Engineer: The target is a response regulator receiver protein from Desulfovibrionales.

Target sequence: MSQHRQRLFIVEDEERIRHNLLLFFEDYEDELEVRTAATAEEALERLREEQADICLVDMRLPGINGNEFIRIAGEMGYCEHYLLHTGSIDLLDPETLAEIGLTSDDAFIKPCDLHEILHRIRQLRQQSES

Starting nanobody, numbered sequentially: QVQLQESGGGLVQAGGSLRLSCAASGHTPAIKVTGWFRQAPGKEREFVGAIRSRNGRTSYADSVKDRFTISRDNAKNTVYLEMNNLKPEDTAVYYCAAAWSGPVDVGNPALYHYWGQGTQVTVSS

Structure prediction before any mutation:
Amino acid sequence: MSQHRQRLFIVEDEERIRHNLLLFFEDYEDELEVRTAATAEEALERLREEQADICLVDMRLPGINGNEFIRIAGEMGYCEHYLLHTGSIDLLDPETLAEIGLTSDDAFIKPCDLHEILHRIRQLRQQSES
Amino acid sequence: QVQLQESGGGLVQAGGSLRLSCAASGHTPAIKVTGWFRQAPGKEREFVGAIRSRNGRTSYADSVKDRFTISRDNAKNTVYLEMNNLKPEDTAVYYCAAAWSGPVDVGNPALYHYWGQGTQVTVSS
């Protein structure tokens, strides 16, 4: 059984939401090492220096939006998996998700029970390790 | 930013073997999964198998299980498809594809971001 913590990187511009995510995931610090950024540009800089296992991305970001972030980070190999945490239901149609390599299992509409996101992270870890 | 080139296709007798190569160039650390797909004339493109970059784990379509093997040579940025005990129904154009995210459903071609141009495999009876 792996003893490595999964590296979770959260890109979220709203400070209150970012804080709430950090507080939730603090209860799981034995499983997860969590980093955050308020913008895609900051996230790309920090991910260049240290990659992540999972990137949780808000689709509506100032500057480089979440869709463009995922394309850039994906082309650079910065994250193993990408998850969406979005307030926009329009971004969940299968064709739009497929353009960035995701399915509906990877998208979470705000507000959501954060245990759903944690469950998906655990699933992805198991699949990667099996 | 990633280019894929298949090679190794050709004409082979039933029961024979071929090894296909998928050479990757460009920013290859972005590749998280490499998959093989095939398409026979008049049919839909179908999944053959895939290999994950992180741990080298493979998965295969039931129709080729136990006859085909995927391996890799990281020094050459090349993934191989070794096809044994070939049958006429294996006749198709074979494509390699790559994804910069490790999709759970590696058999879904819509989740792959880069595609090669294909190499023809013809199995005569």

Analyst: However plausible they seem, the structures and binding effects here are computed, not measured.

Engineer: The first candidate is K32M in CDR1. Binder Lys32 hydrogen-bonds to the backbone of target Gly77 and forms a salt bridge with Glu80. What happens?

Analyst: Predicted binding is reduced, so the starting design remains the reference. No reliable pose emerges, but methionine can form neither interaction, which may explain the loss.

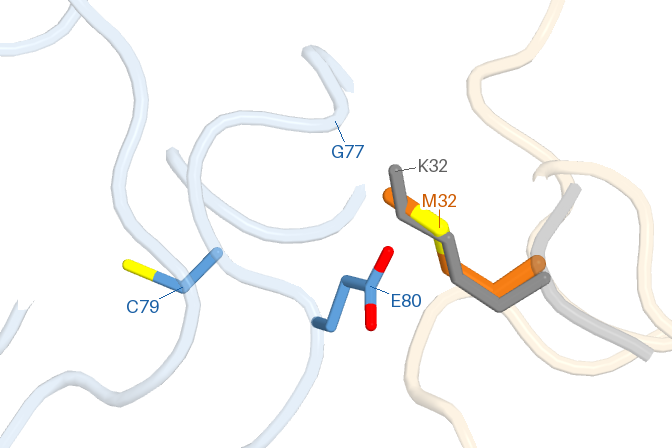
K32M near target Gly77 and Glu80, with the old side chain gray, the new one orange and target residues blue. Dashes in these pictures mark polar contacts in a single prediction; some don't hold up in repeat predictions, and the text doesn't count them.

Engineer: What about L111E in CDR3, where the leucine rests against target Gly101 and Thr103?

Analyst: The predicted effect is negative. The glutamate's placement is uncertain, though a charge may be costly to bury against this loop.

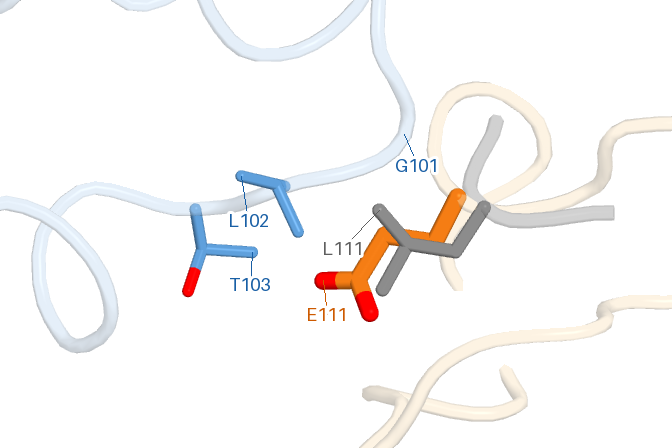
L111E beside target Gly101, Leu102 and Thr103.

Engineer: And Y114F? Binder Tyr114 only grazes target Glu75.

Analyst: Predicted binding is essentially unchanged, and the reference stays. Phenylalanine makes no lasting contact, suggesting the hydroxyl contributes little.

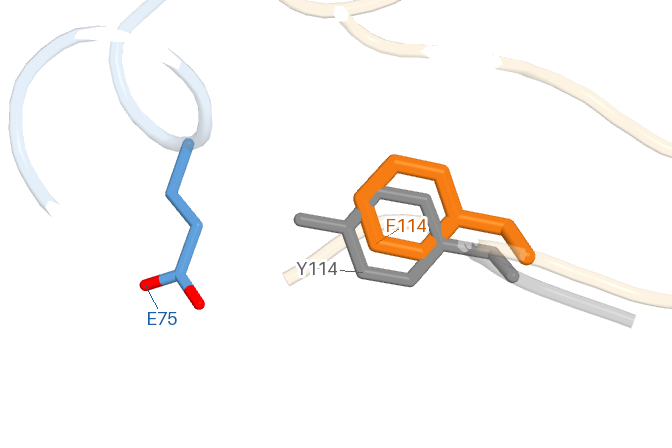
Y114F beside target Glu75.

Engineer: Next come N55G and V104I together. Binder Asn55 hydrogen-bonds to the backbone of target Ser128, and Val104 touches target Gln127.

Analyst: This candidate is predicted to bind better and becomes the reference. Gly55 only brushes the target, but Ile104 lies along its helix at Arg120, Gln123, Leu124 and Gln127, and binder Arg52 now meets Gln127. Broader packing plausibly helps, though neither replacement is tested alone.

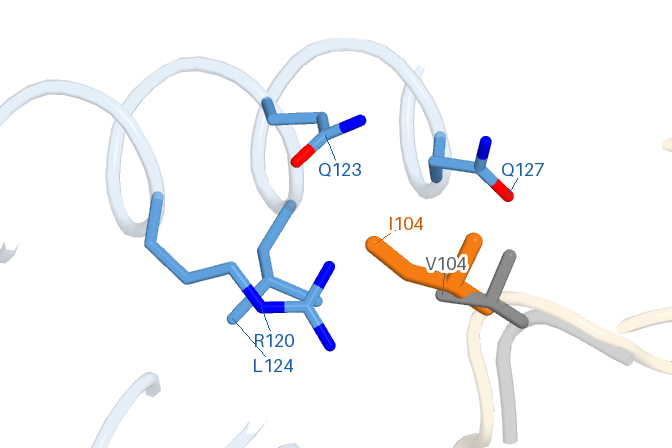
V104I with target Arg120, Gln123, Leu124 and Gln127.

Engineer: How about G102N with A110N? The backbone of binder Gly102 hydrogen-bonds to target His81, while Ala110 skims target Ala98.

Analyst: The predicted effect is positive, and both carry forward. Asn102 hydrogen-bonds to target Glu80 and, through its backbone, to Glu80, His81 and Gln127, while Asn110 stays peripheral. Binder Arg54 gains a salt bridge to Glu80, although Trp100 and Ile104 lose some contacts. The richer polar network may be responsible, but the credit belongs to the pair.

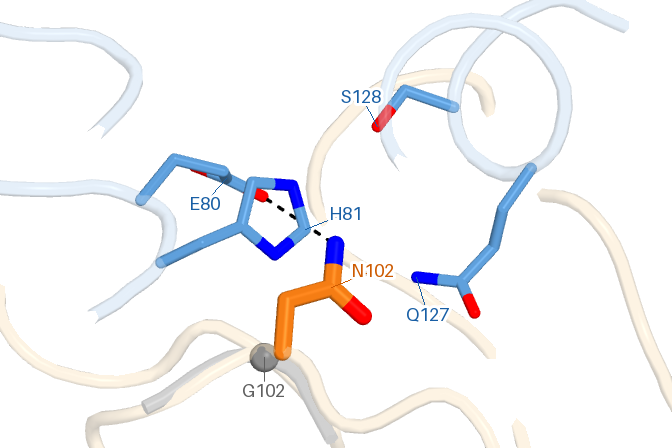
G102N among target Glu80, His81, Gln127 and Ser128.

Engineer: What does K32M do in this reference, where the lysine touches target Glu80 and bonds to the Gly77 backbone?

Analyst: It is predicted to be very damaging. Methionine still touches Glu80 but loses Gly77, presumably because its side chain has no hydrogen-bond donor.

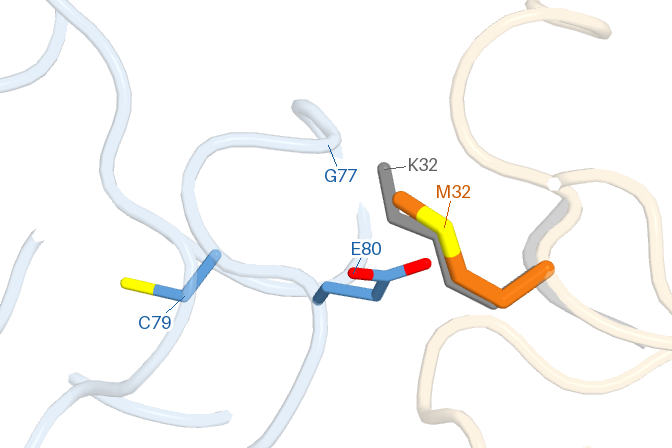
K32M with target Gly77, Cys79 and Glu80.

Engineer: And L111I? The leucine now lies against target Gly101, Leu102 and Thr103.

Analyst: Predicted binding is greatly improved, making this the reference. Ile111 itself touches that loop only lightly. Elsewhere, binder Trp100 gains a hydrogen bond to the backbone of target Ile100, Pro103 meets target His81, and Asn110 meets target Ala98, while binder Asn102 and His113 lose some packing. The benefit may be indirect, with the different branching letting CDR3 settle differently.

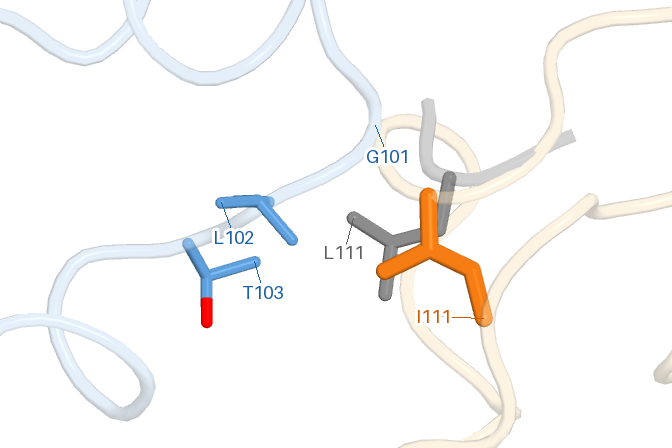
L111I beside target Gly101, Leu102 and Thr103.

Engineer: Binder Ser101 hydrogen-bonds to target His81. How does S101I fare?

Analyst: It is predicted to bind far worse, with no dependable pose. Isoleucine removes the hydroxyl and adds bulk where space is probably tight.

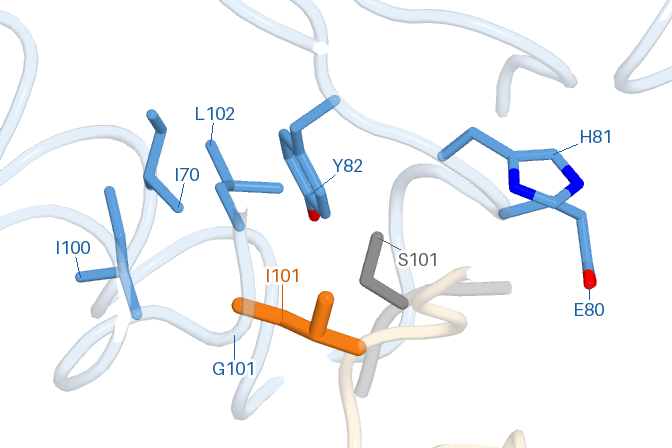
S101I near target Ile70, His81, Tyr82 and Ile100.

Engineer: Suppose R54Y accompanies S101Q. Besides the serine's bond to target His81, this involves binder Arg54's salt bridges to target Asp53 and Glu80.

Analyst: That candidate is far inferior by the score. Its geometry is unresolved, so the cause could be the lost charge, crowding at position 101, or both.

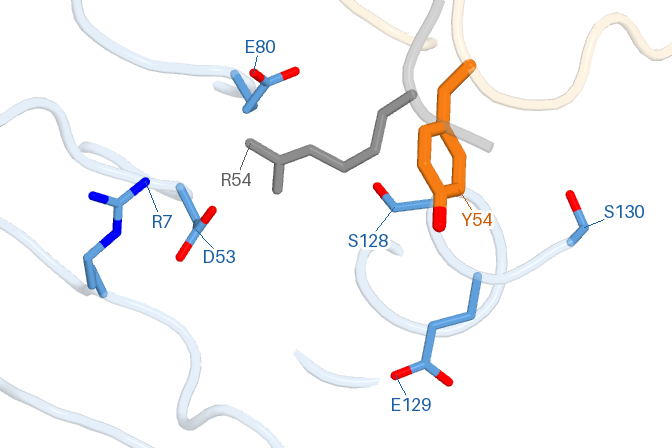
R54Y near target Arg7, Asp53, Glu80 and Ser128.

Engineer: What about R57Y in CDR2, where the arginine leans on target Gln127?

Analyst: Predicted binding is sharply reduced. Tyrosine finds no stable contact, binder Lys32 loses target Gly77, and Arg54 loses its bridge to target Glu80. Arg57 may help hold the neighboring contacts in place.

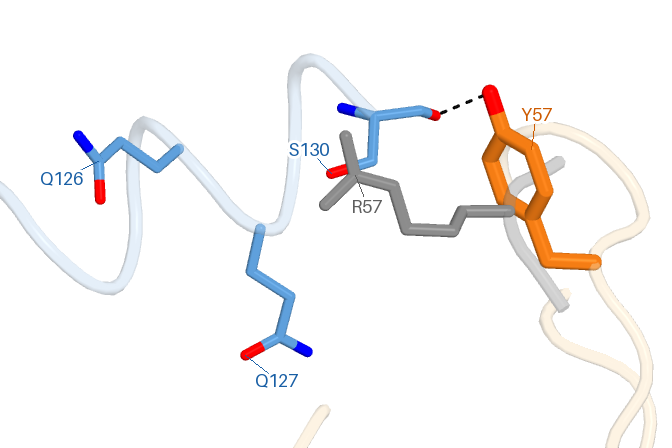
R57Y with target Gln126, Gln127 and Ser130.

Engineer: And R54H with S101Y, replacing the arginine that bridges target Asp53 and Glu80 and the serine bonded to target His81?

Analyst: The predicted effect is strongly negative, and no trustworthy pose results. Histidine is shorter than arginine and mostly neutral, while tyrosine is much larger than serine. Either could be at fault.

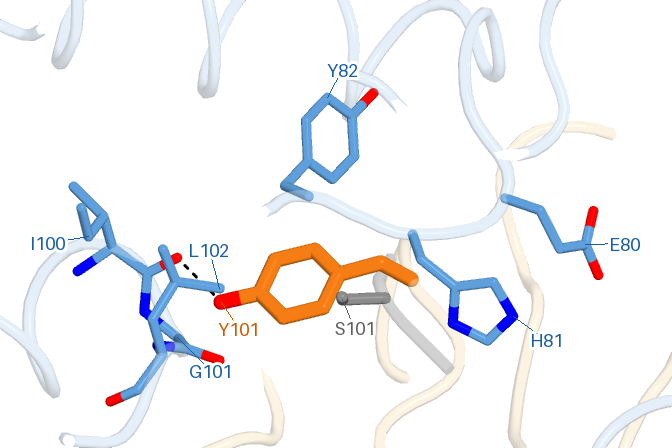
S101Y near target Glu80, His81, Tyr82 and Ile100.

Engineer: Consider R52Y with I104L. Binder Arg52 hydrogen-bonds to target Gln127, and Ile104 sits against target Gln123 and Leu124.

Analyst: The pair is predicted to bind much worse. Both new residues keep those contacts, and leucine adds target Arg120, so the local contacts do not explain it. Shifts elsewhere may matter: binder Trp100 loses its bond to target Ile100, and Pro103 leaves target His81.

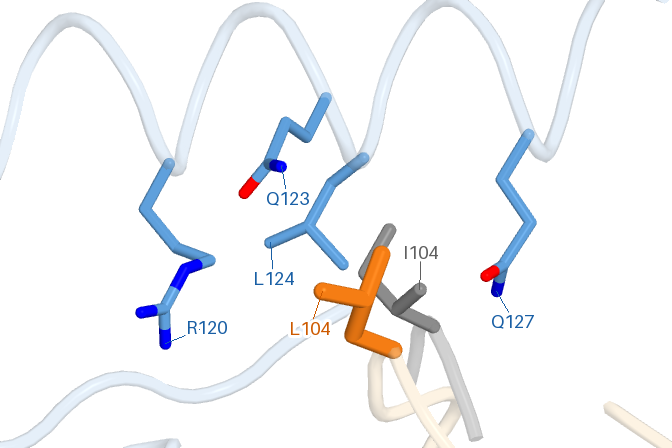
I104L with target Arg120, Gln123, Leu124 and Gln127.

Engineer: What does K32R do to the lysine's site at target Gly77 and Glu80?

Analyst: It is predicted to be highly damaging. Yet arginine bonds to the backbones of target Gly77 and Cys79 and forms a salt bridge with Glu80. Binder Trp100 loses its bond to target Ile100, so the larger group may disturb the overall fit.

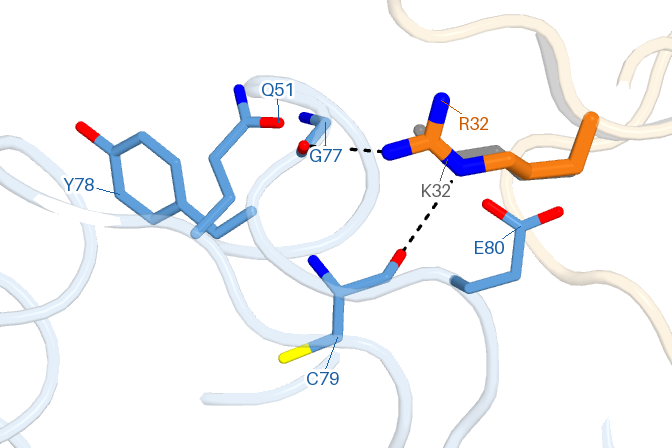
K32R near target Gly77, Cys79 and Glu80.

Engineer: And K32R with R54K? Both original residues contact target Glu80, with Lys32 also reaching target Gly77 and Arg54 target Asp53.

Analyst: Predicted binding is again greatly reduced. Arg32 bonds as before, while Lys54 keeps only the Asp53 bridge. Binder Asn102 loses its side-chain hold on target Glu80, and Trp100 its bond to target Ile100. Conserving charge seems insufficient, though the share due to R54K is unclear.

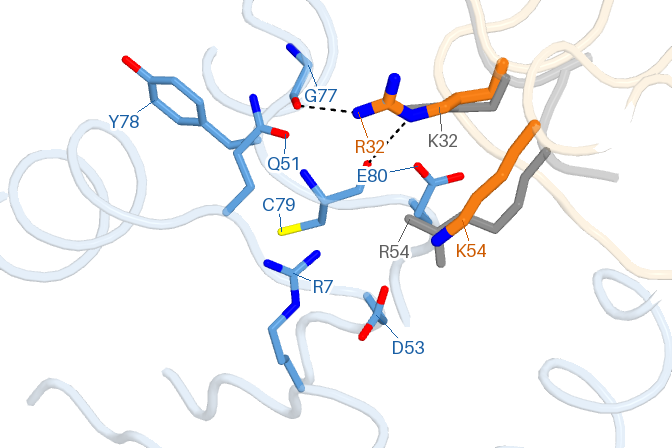
K32R and R54K among target Asp53, Gly77, Cys79 and Glu80.

Engineer: How about H113K in CDR3? The histidine makes only glancing contact with target Glu99.

Analyst: This replacement is predicted to be advantageous and joins the reference. Lys113 hydrogen-bonds to the backbones of target Ala98 and Glu99 and touches Gly101, while binder Ser101 gains a bond to the backbone of target Tyr82. Lysine's flexible reach and charged amine probably suit the carbonyls exposed at this helix end.

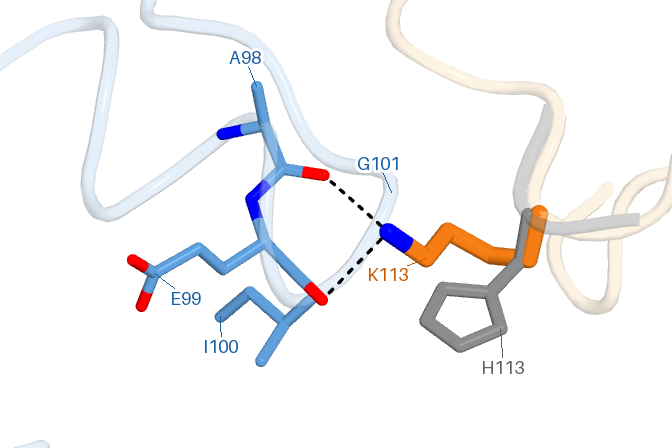
H113K beside target Ala98, Glu99, Ile100 and Gly101.

Engineer: With binder Ser101 now bonded to target His81 and Tyr82, what does S101R do?

Analyst: It is far inferior by the score and cannot be placed reliably. As with the other replacements here, a large side chain probably fails to fit a site suited to a small hydroxyl.

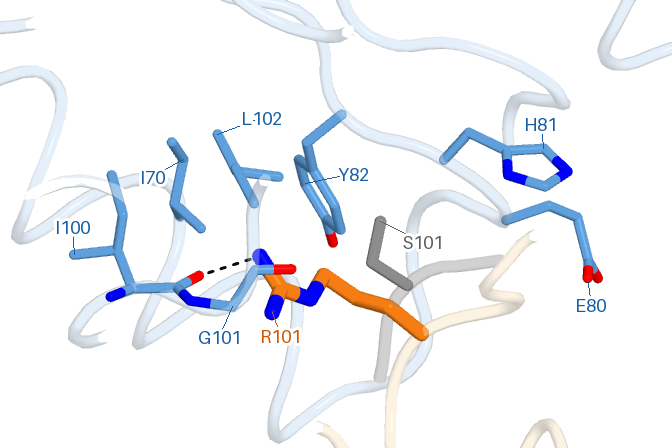
S101R near target Ile70, His81, Tyr82 and Ile100.

Engineer: And K32R in this reference, where the lysine still contacts target Gly77 and Glu80?

Analyst: It is predicted to bind worse. Arginine again adds the Cys79 bond and Glu80 bridge on the target, but binder Ala30 loses target Glu75. Extra local bonds seem to come at the expense of fit elsewhere.

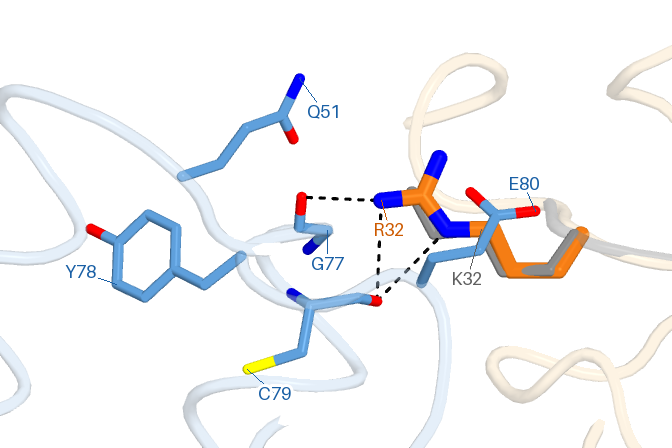
K32R with target Gly77, Tyr78, Cys79 and Glu80.

Engineer: Which design is best overall?

Analyst: The one carrying N55G, G102N, V104I, A110N, L111I and H113K. It is predicted to bind far better than the start, with a confidently modelled interface.

Final sequence: QVQLQESGGGLVQAGGSLRLSCAASGHTPAIKVTGWFRQAPGKEREFVGAIRSRGGRTSYADSVKDRFTISRDNAKNTVYLEMNNLKPEDTAVYYCAAAWSNPIDVGNPNIYKYWGQGTQVTVSS

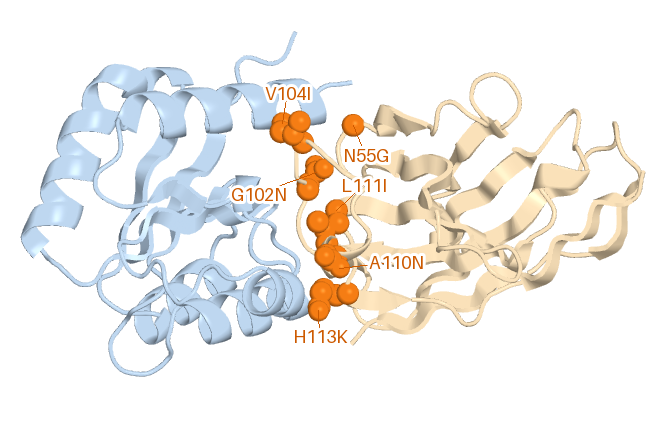
The final complex, with the target pale blue, the binder pale orange and side chains that differ from the start as orange spheres.

Engineer: What does this target want from a binder?

Analyst: The predictions favor a CDR3 that combines packing with hydrogen bonds to the target's backbone. The binder's aromatic Trp100 covers target Arg71, Gly74, Glu75 and Ile100, while small, polar Ser101 and Asn102 engage target Glu80 through Tyr82. Isoleucine is favored at binder position 111 and, on paired evidence only, at 104. Lysine at 113 reaches the backbone of target Ala98 and Glu99.

Outside CDR3, they favor particular basic side chains: Lys32 at target Gly77 and Glu80, Arg54 between target Asp53 and Glu80, and Arg52 and Arg57 at target Gln127, although Arg52 and Arg54 are never replaced alone. They argue against bulk at binder position 101, glutamate at 111, tyrosine at 57, and either methionine or arginine in place of Lys32.